Client: The target is ferredoxin from Nocardioides, possibly just one domain of it.

Target sequence: MDEHPLHQPEGRPMRFAIDLRQCQDHGHCAFTSSAFDLDGRGRLAVRKPGLQQFVSEPLPASLRDEIEEAVFACPAQAIDLLDDDA

Starting binder: PIYNLSRRERMRISARAVEFLVRLRREDRARARRFRDRVWEFAEESGPEEFIERTIRLLREHGASEREAERVGEAFLVWVLSSPRGQRLFLQ

Modelled complex:
């Protein structure tokens, strides 16, 4: 029960980052992956005044391929995948 | 001109390029990466008109019909312009 390392995370969840200065709210990532949401005006739902970069919460590895697809197809190249697995 | 397009119009038009890229990636990831890299090379080497012509030829090489290639080729110009890098290349 107590053998989990303190440094975790176990199971190696992944994260993504969005450079909100480069993103022009084309919404294609939301068509490619459910990990991305748009608001009622079609902009990234994570936008806030003054926010320049968004880093996601840890996400299940099952979403990796669809997020990689969004990264690949992003016209602004604003999305990066962040994890230990190269 | 293209610079007068609204954000919604840019989204709609560039979606055609995204759909092609996603489809190509699902078929062959290495080929899709090469395709995308070639599109950026064209953007760095060419003005907008030549960019479209080169991209249309590349689309035909990757299985697009003549009609699809013409529509998607223009969409790739909008797709490139949907980034700060592409804007620096074509709007200066």
């Amino acid at each position: 029960m107590d053998e989990h390392p303190l440094h975790q995370p176990e199971g190696r969840p992944m994260r993504f980052a969005i450079d909100l200065r480069q993103c022009q709210d084309h919404g294609h990532c939301a068509f490619t992956s459910s990990a991305f949401d748009l608001d009622g005006r079609g902009r990234l739902a994570v936008r806030k005044p003054g926010l320049q970069q968004f880093v996601s919460e840890p996400l299940p590895a099952s979403l990796r391929d669809e997020i990689e697809e969004a990264v690949f197809a992003c016209p602004a190249q604003a999305i990066d995948l962040l994890d230990d697995d190269a | 001109p293209i610079y007068n397009l609204s954000r919604r119009e840019r989204m709609r038009i560039s979606a055609r390029a995204v759909e092609f890229l996603v489809r190509l990636r699902r078929e062959d990831r290495a080929r899709a990466r090469r395709f995308r890299d070639r599109v950026w090379e064209f953007a760095e080497e060419s003005g907008p008109e030549e960019f479209i012509e080169r991209t249309i030829r590349l689309l035909r090489e990757h299985g697009a019909s003549e009609r699809e290639a013409e529509r998607v080729g223009e969409a790739f110009l909008v797709w490139v312009l949907s980034s700060p890098r592409g804007q620096r290349l074509f709007l200066q």

Consultant: The complexes of target and binder are modeled, so every structure and binding outcome here is a prediction rather than a measurement.

Client: The first candidate is R25K + W79F. In the binder's helix 1, R25 forms salt bridges with target D65, E68 and E69 and lies against F72. W79, in helix 4, hydrogen-bonds to the target's A73 backbone and rests on P75.

Consultant: It ranks far worse than the start, and no reliable binding mode emerges. Lysine keeps the charge but lacks arginine's broad, flat end, and phenylalanine has no ring NH to donate a hydrogen bond. Either loss could be responsible.

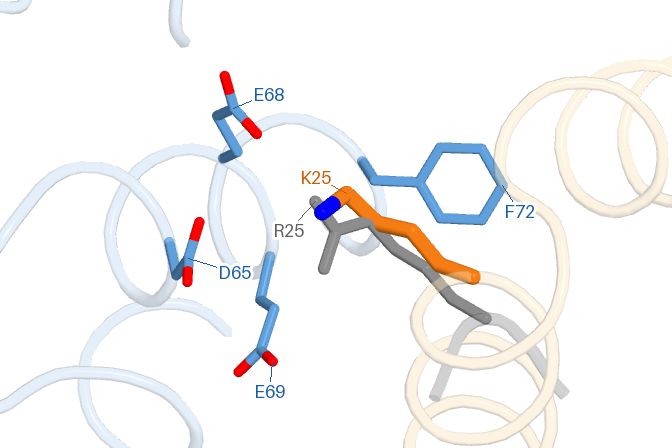
R25K near target D65, E68, E69 and F72, with the old side chain gray, the new one orange and target residues blue. Each close-up shows one of several predicted models, with close polar atoms joined by dashes; the text follows the consensus of the predictions, so the two can differ.

Client: What about M11T + W79M? Binder M11, in helix 1, touches target H26 and makes a backbone hydrogen bond with H28. W79 sits at target A73 and P75.

Consultant: This scores far below the start, with no trustworthy placement. Threonine is shorter and less comfortable in a helix, while methionine offers neither tryptophan's ring nor its donor. I can't separate the two effects.

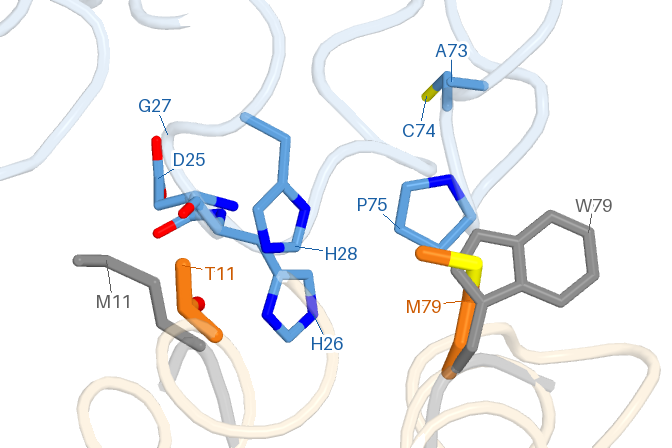
M11T + W79M laid onto the earlier pose, near target H26, H28, A73 and P75.

Client: And R7Q + W79E? Binder R7, in helix 1, hydrogen-bonds to the backbone of target D25, R41 and G42, although it lies near the like-charged R43. W79 again covers target P75.

Consultant: The predicted effect is strongly negative, and the binder finds no definite position. Glutamine has less reach, and glutamate would put a charge against a nonpolar proline. All the W79 replacements suggest tryptophan matters, but each has a companion edit.

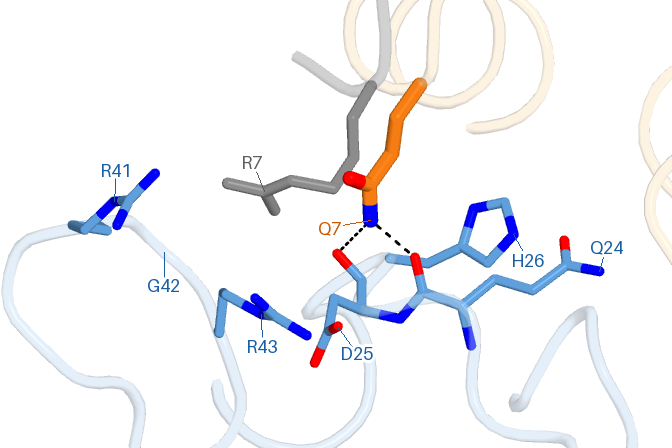
R7Q beside target D25, R41, G42 and R43.

Client: Next is S14L + R26L + A32G + R36L. In helix 1, S14 hydrogen-bonds to target H28 and R26 pairs with target E69. In helix 2, A32 and R36 touch target F72, and R36 also bonds to its backbone.

Consultant: It ranks much lower, and the modeled complex is unreliable. Leucines cannot supply those polar interactions, and glycine removes a methyl group from beside the target's ring. Any of these could contribute, and the start remains the current lead.

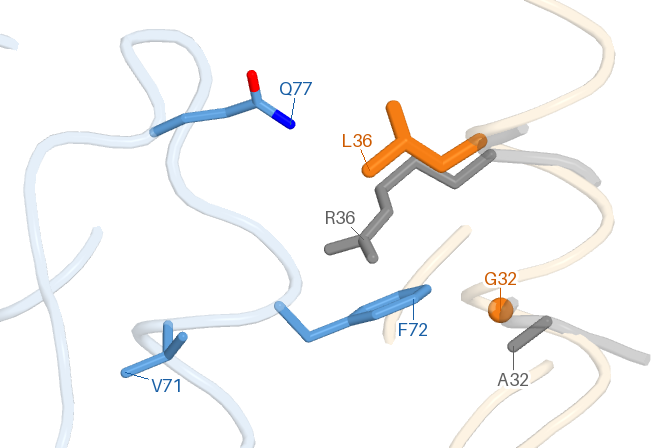
A32G and R36L laid onto the earlier pose, near target V71, F72 and Q77.

Client: How does R25Y + I56R fare? Binder R25 spans the target's acidic D65, E68 and E69, plus F72. I56, in helix 3, has no consistent target contact.

Consultant: It scores above the start and becomes the current lead. Y25 gives up the salt bridges but hydrogen-bonds to target E68 and lies against E68, E69 and F72. A broad ring may suit this patch, so positive charge seems dispensable here. R56 stays off the interface, though an indirect contribution is possible.

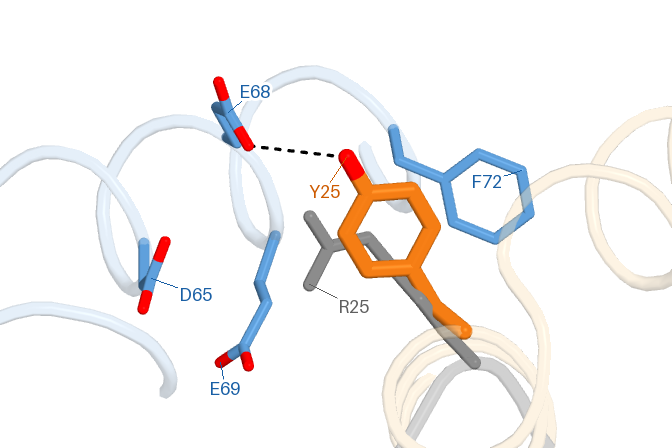
R25Y among target D65, E68, E69 and F72.

Client: Then V18N + R33H + V80A + S82A. V18, in helix 1, touches target H28, and R33, in helix 2, touches target F72. In helix 4, V80 makes no lasting contact, while S82 meets target H26 and P75.

Consultant: This ranks better, so all four edits enter the current lead. N18 reaches both target H26 and H28, H33 keeps F72, A82 keeps P75, and A80 remains uninvolved. Binder S83 and P84 gain contacts with target P75 and A76 respectively, and binder Q87 bonds to target Q24. Smaller side chains may let that end settle closer, but no single edit can take credit.

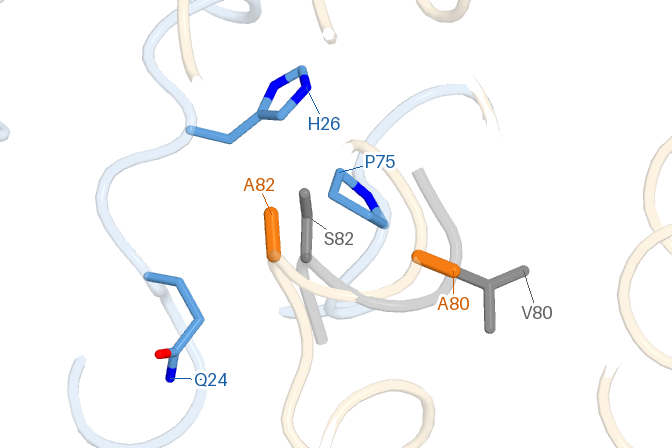
V80A and S82A near target Q24, H26 and P75.

Client: What happens with L21P + Y25F? Both are in helix 1, where L21 rests on target F72 and A73, and Y25 on target E68, E69 and F72.

Consultant: It is predicted to bind far more weakly than the current lead, with no dependable arrangement. Proline in mid-helix is a likely culprit because it breaks backbone hydrogen bonding. That leaves the value of the tyrosine hydroxyl unresolved.

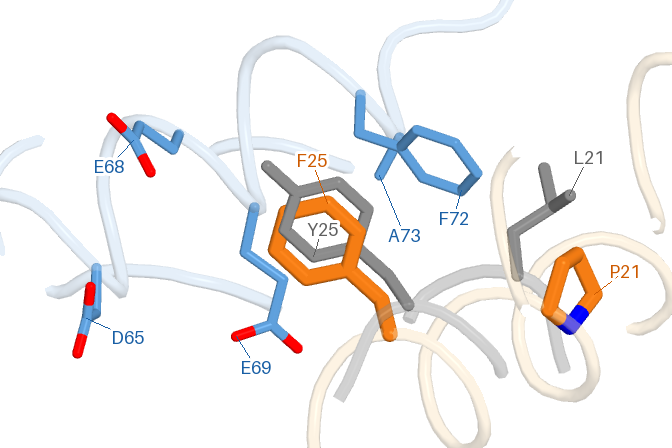
L21P + Y25F facing target E68, E69, F72 and A73.

Client: And R7Y + L21F? Binder R7 bonds to the backbone of target D25, R41 and G42 and touches R43. L21 sits against target F72 and A73.

Consultant: The candidate ranks far lower, and its placement is uncertain. Tyrosine cannot reproduce arginine's spread of donors, and phenylalanine may crowd the space leucine fills.

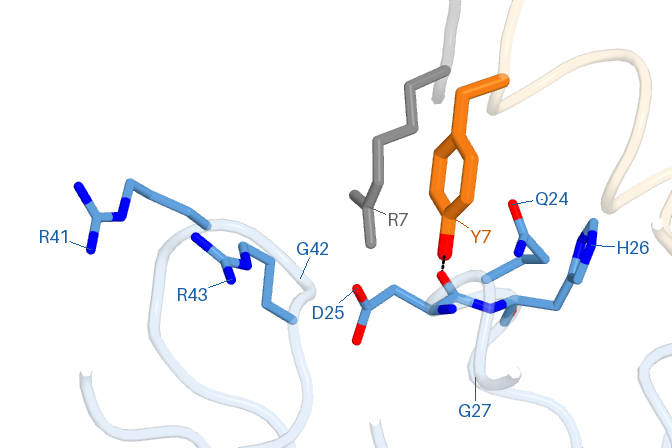
R7Y near target D25, R41, G42 and R43.

Client: Consider A15T + V22F, both in helix 1. A15 touches target H28 and makes a backbone hydrogen bond with it. V22 contacts target E69.

Consultant: The predicted effect is heavily negative, with no convincing complex. Both edits add bulk where the helix meets the target, so crowding at either site is plausible.

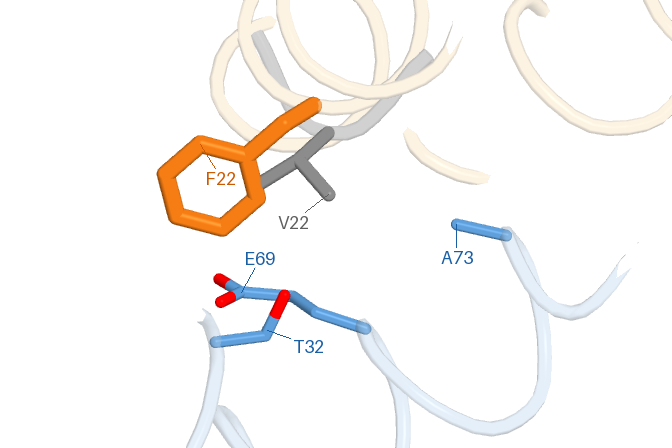
V22F laid onto the earlier pose, near target T32, E69 and A73.

Client: What of R7L + R36W? Binder R7 bonds to the target backbone at D25, R41 and G42. Binder R36 does so at F72 and also leans on that residue.

Consultant: It scores well below the current lead, and the prediction settles on no clear pose. Leucine has no side-chain donor, and tryptophan's is held in a rigid ring, so both backbone attachments may be compromised.

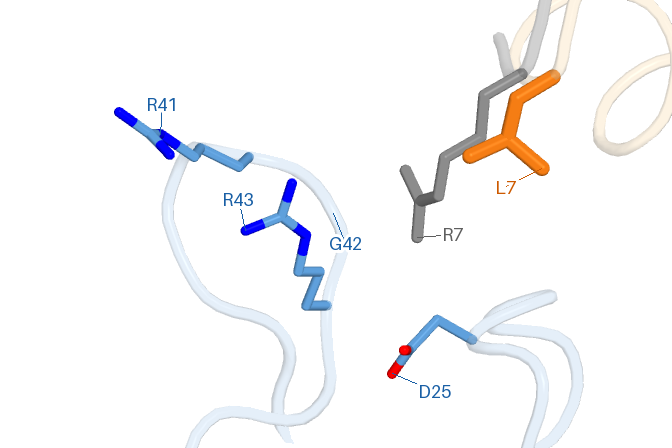
R7L alongside target D25, R41, G42 and R43.

Client: Next comes A15G + R23K, in helix 1. A15 has its side-chain contact and backbone bond with target H28, while R23 has no regular partner on the target.

Consultant: This ranks higher and is carried forward as the current lead. G15 keeps the backbone bond, K23 stays clear of the target, and binder R7 loses its bonds to target R41 and G42. Removing the methyl might give target H28 room, but the contacts don't explain the gain.

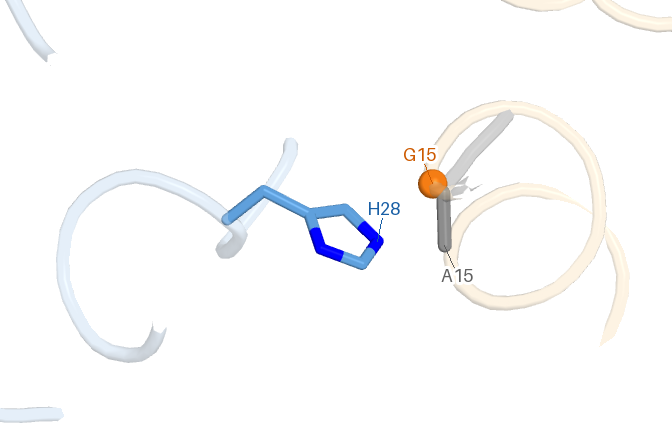
A15G next to target H28.

Client: How about N18L + P84L? Binder N18 touches target H26 and H28 and now hydrogen-bonds to the A73 backbone. P84, in helix 5, meets target Q24 and A76.

Consultant: It ranks far worse. L18 contacts target H28, F31 and A73 without the hydrogen bond, and L84 retains only Q24. Binder S14 switches its bond from target H26 to H28, while binder M11 and E19 pick up target H26 and F31 respectively. The added contacts apparently don't make up for losing asparagine's amide, proline's rigidity, or both.

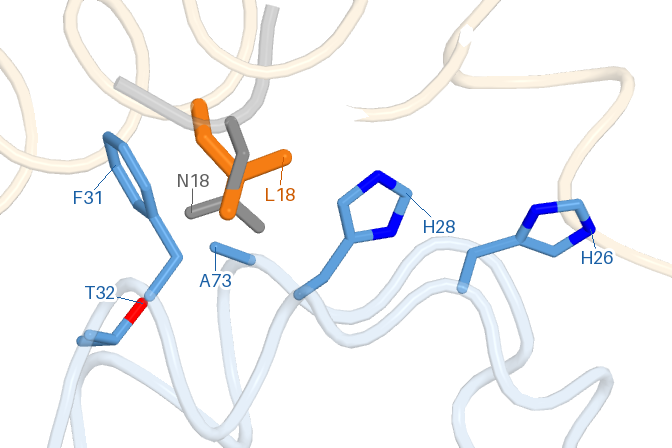
N18L amid target H26, H28, F31, T32 and A73.

Client: And N18V alone? It restores the starting residue where N18 meets target H26, H28 and the A73 backbone.

Consultant: It scores below the current lead. V18 touches only target H28, although binder M11 gains H26. This isolates a preference for asparagine over valine, probably because the amide can hydrogen-bond, which neither valine nor leucine can.

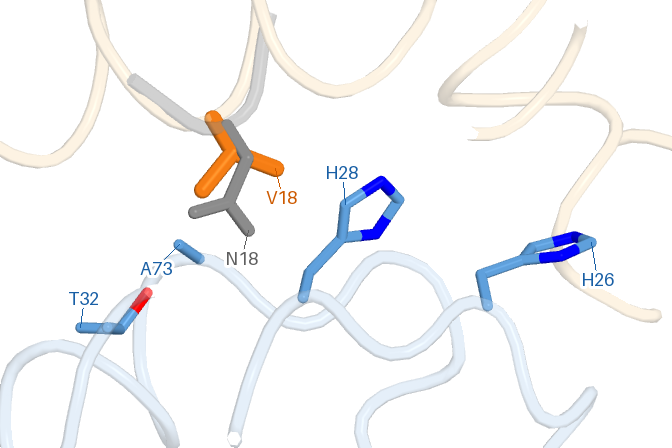
N18V near target H26, H28, T32 and A73.

Client: What does V22A do? Binder V22 lies against target E69.

Consultant: Predicted binding is much weaker, and the binder has no well-defined position. Valine's branches probably fill a space that alanine leaves open. Together with the phenylalanine candidate, confounded as that is, this suggests a narrow size preference.

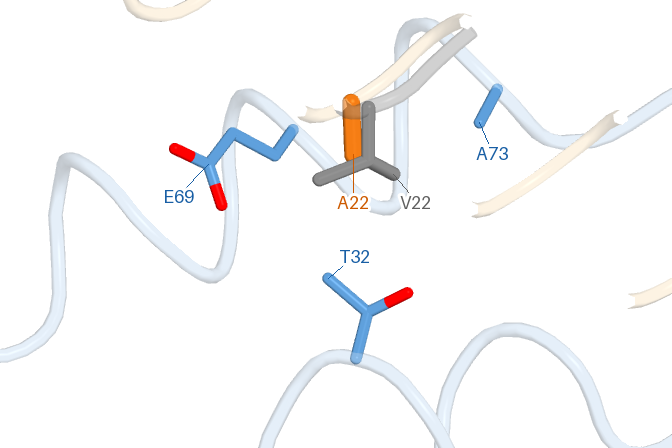
V22A opposite target T32, E69 and A73.

Client: Then P1S. P1 is in the loop at the binder's N-terminus and has no stable contact with the target.

Consultant: The predicted effect is positive, and S1 joins the current lead. Serine makes no stable contact either, so the interface offers no explanation.

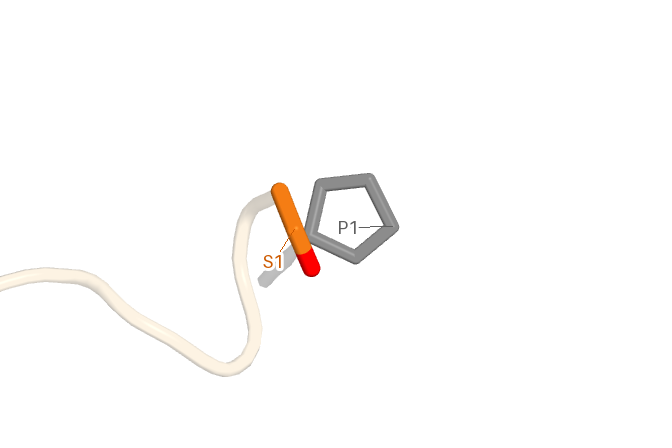
P1S, with no target residue close enough to be drawn.

Client: What about R7Q + G15S + L21I + P84E? Binder R7 currently bonds to the backbone of target D25 and G42, and G15 has its backbone bond with target H28. L21 touches target F72 and A73, and P84 touches target Q22 and Q24.

Consultant: This ranks much lower. Q7 keeps only the D25 bond, S15 just grazes H28, and E84 only brushes target R21, Q22 and Q24. I21 retains leucine's partners, but binder N18 loses a bond it has to target T32 in the current lead. Several attachments seem to loosen together, so blame can't be assigned.

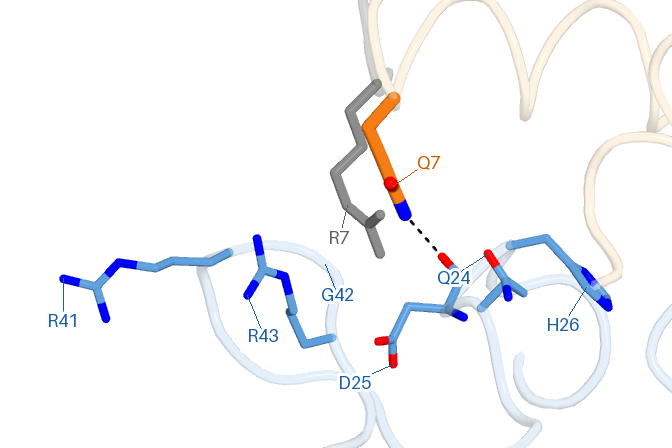
R7Q in front of target D25, R41, G42 and R43.

Client: And Y25M + R26H? Binder Y25 covers target E68, E69 and F72, and binder R26 forms a salt bridge with E69.

Consultant: It scores far below the current lead. M25 reaches only F72, and H26 of the binder hardly meets E69. Binder P84 also loses target Q22, and binder Q87 its bond to target Q24. Both edits withdraw from the acidic patch, which probably contributes.

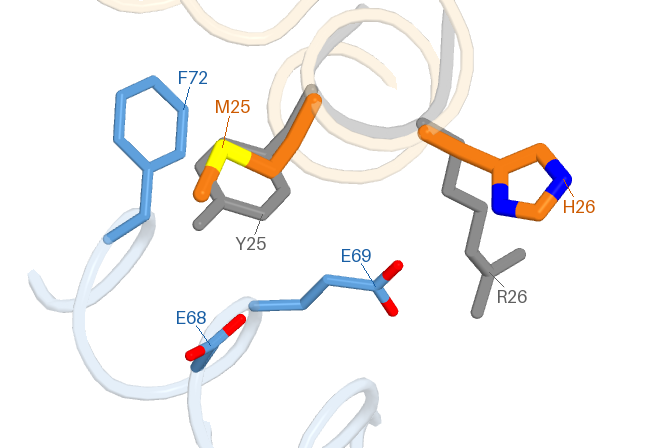
Y25M + R26H near target E68, E69 and F72.

Client: Which design is best overall?

Consultant: The one carrying P1S + A15G + V18N + R23K + R25Y + R33H + I56R + V80A + S82A. It ranks far better than the start, and its interface is predicted with confidence.

Final binder: SIYNLSRRERMRISGRANEFLVKLYREDRARAHRFRDRVWEFAEESGPEEFIERTRRLLREHGASEREAERVGEAFLVWALASPRGQRLFLQ

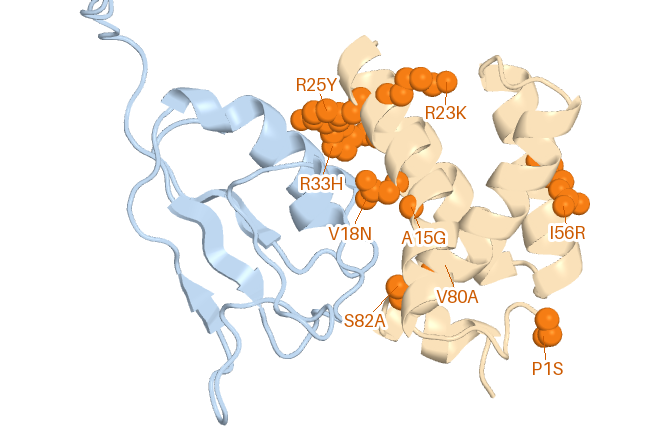
The whole final complex, with the target pale blue, the binder pale orange and side chains that differ from the start as orange spheres.

Client: So what does this target want from a binder?

Consultant: The predictions favor surrounding target F72 with binder L21, Y25, A32, H33 and R36, with R36 also bonding to its backbone. Along the neighboring acidic patch, they favor valine at binder position 22, a broad tyrosine at 25, and arginines at 26 and 29 to pair with target E69 and D65.

Around target H26 and H28, they favor small or polar residues: binder S14, G15 and N18. Binder R7 and W79 supply donors to the target backbone, and W79 also covers target P75. Binder A82, S83, P84 and Q87 complete the edge along target Q22, Q24, H26, P75 and A76.

Single edits most directly support keeping N18 and V22, and also favor S1 for unclear reasons. The remaining preferences rest on combined edits or modeled contacts. With that caution, the predictions argue against replacing R7, R36 or W79, adding bulk at 15, 21 or 22, putting proline inside helix 1, or trading hydrogen-bonding side chains for purely nonpolar ones.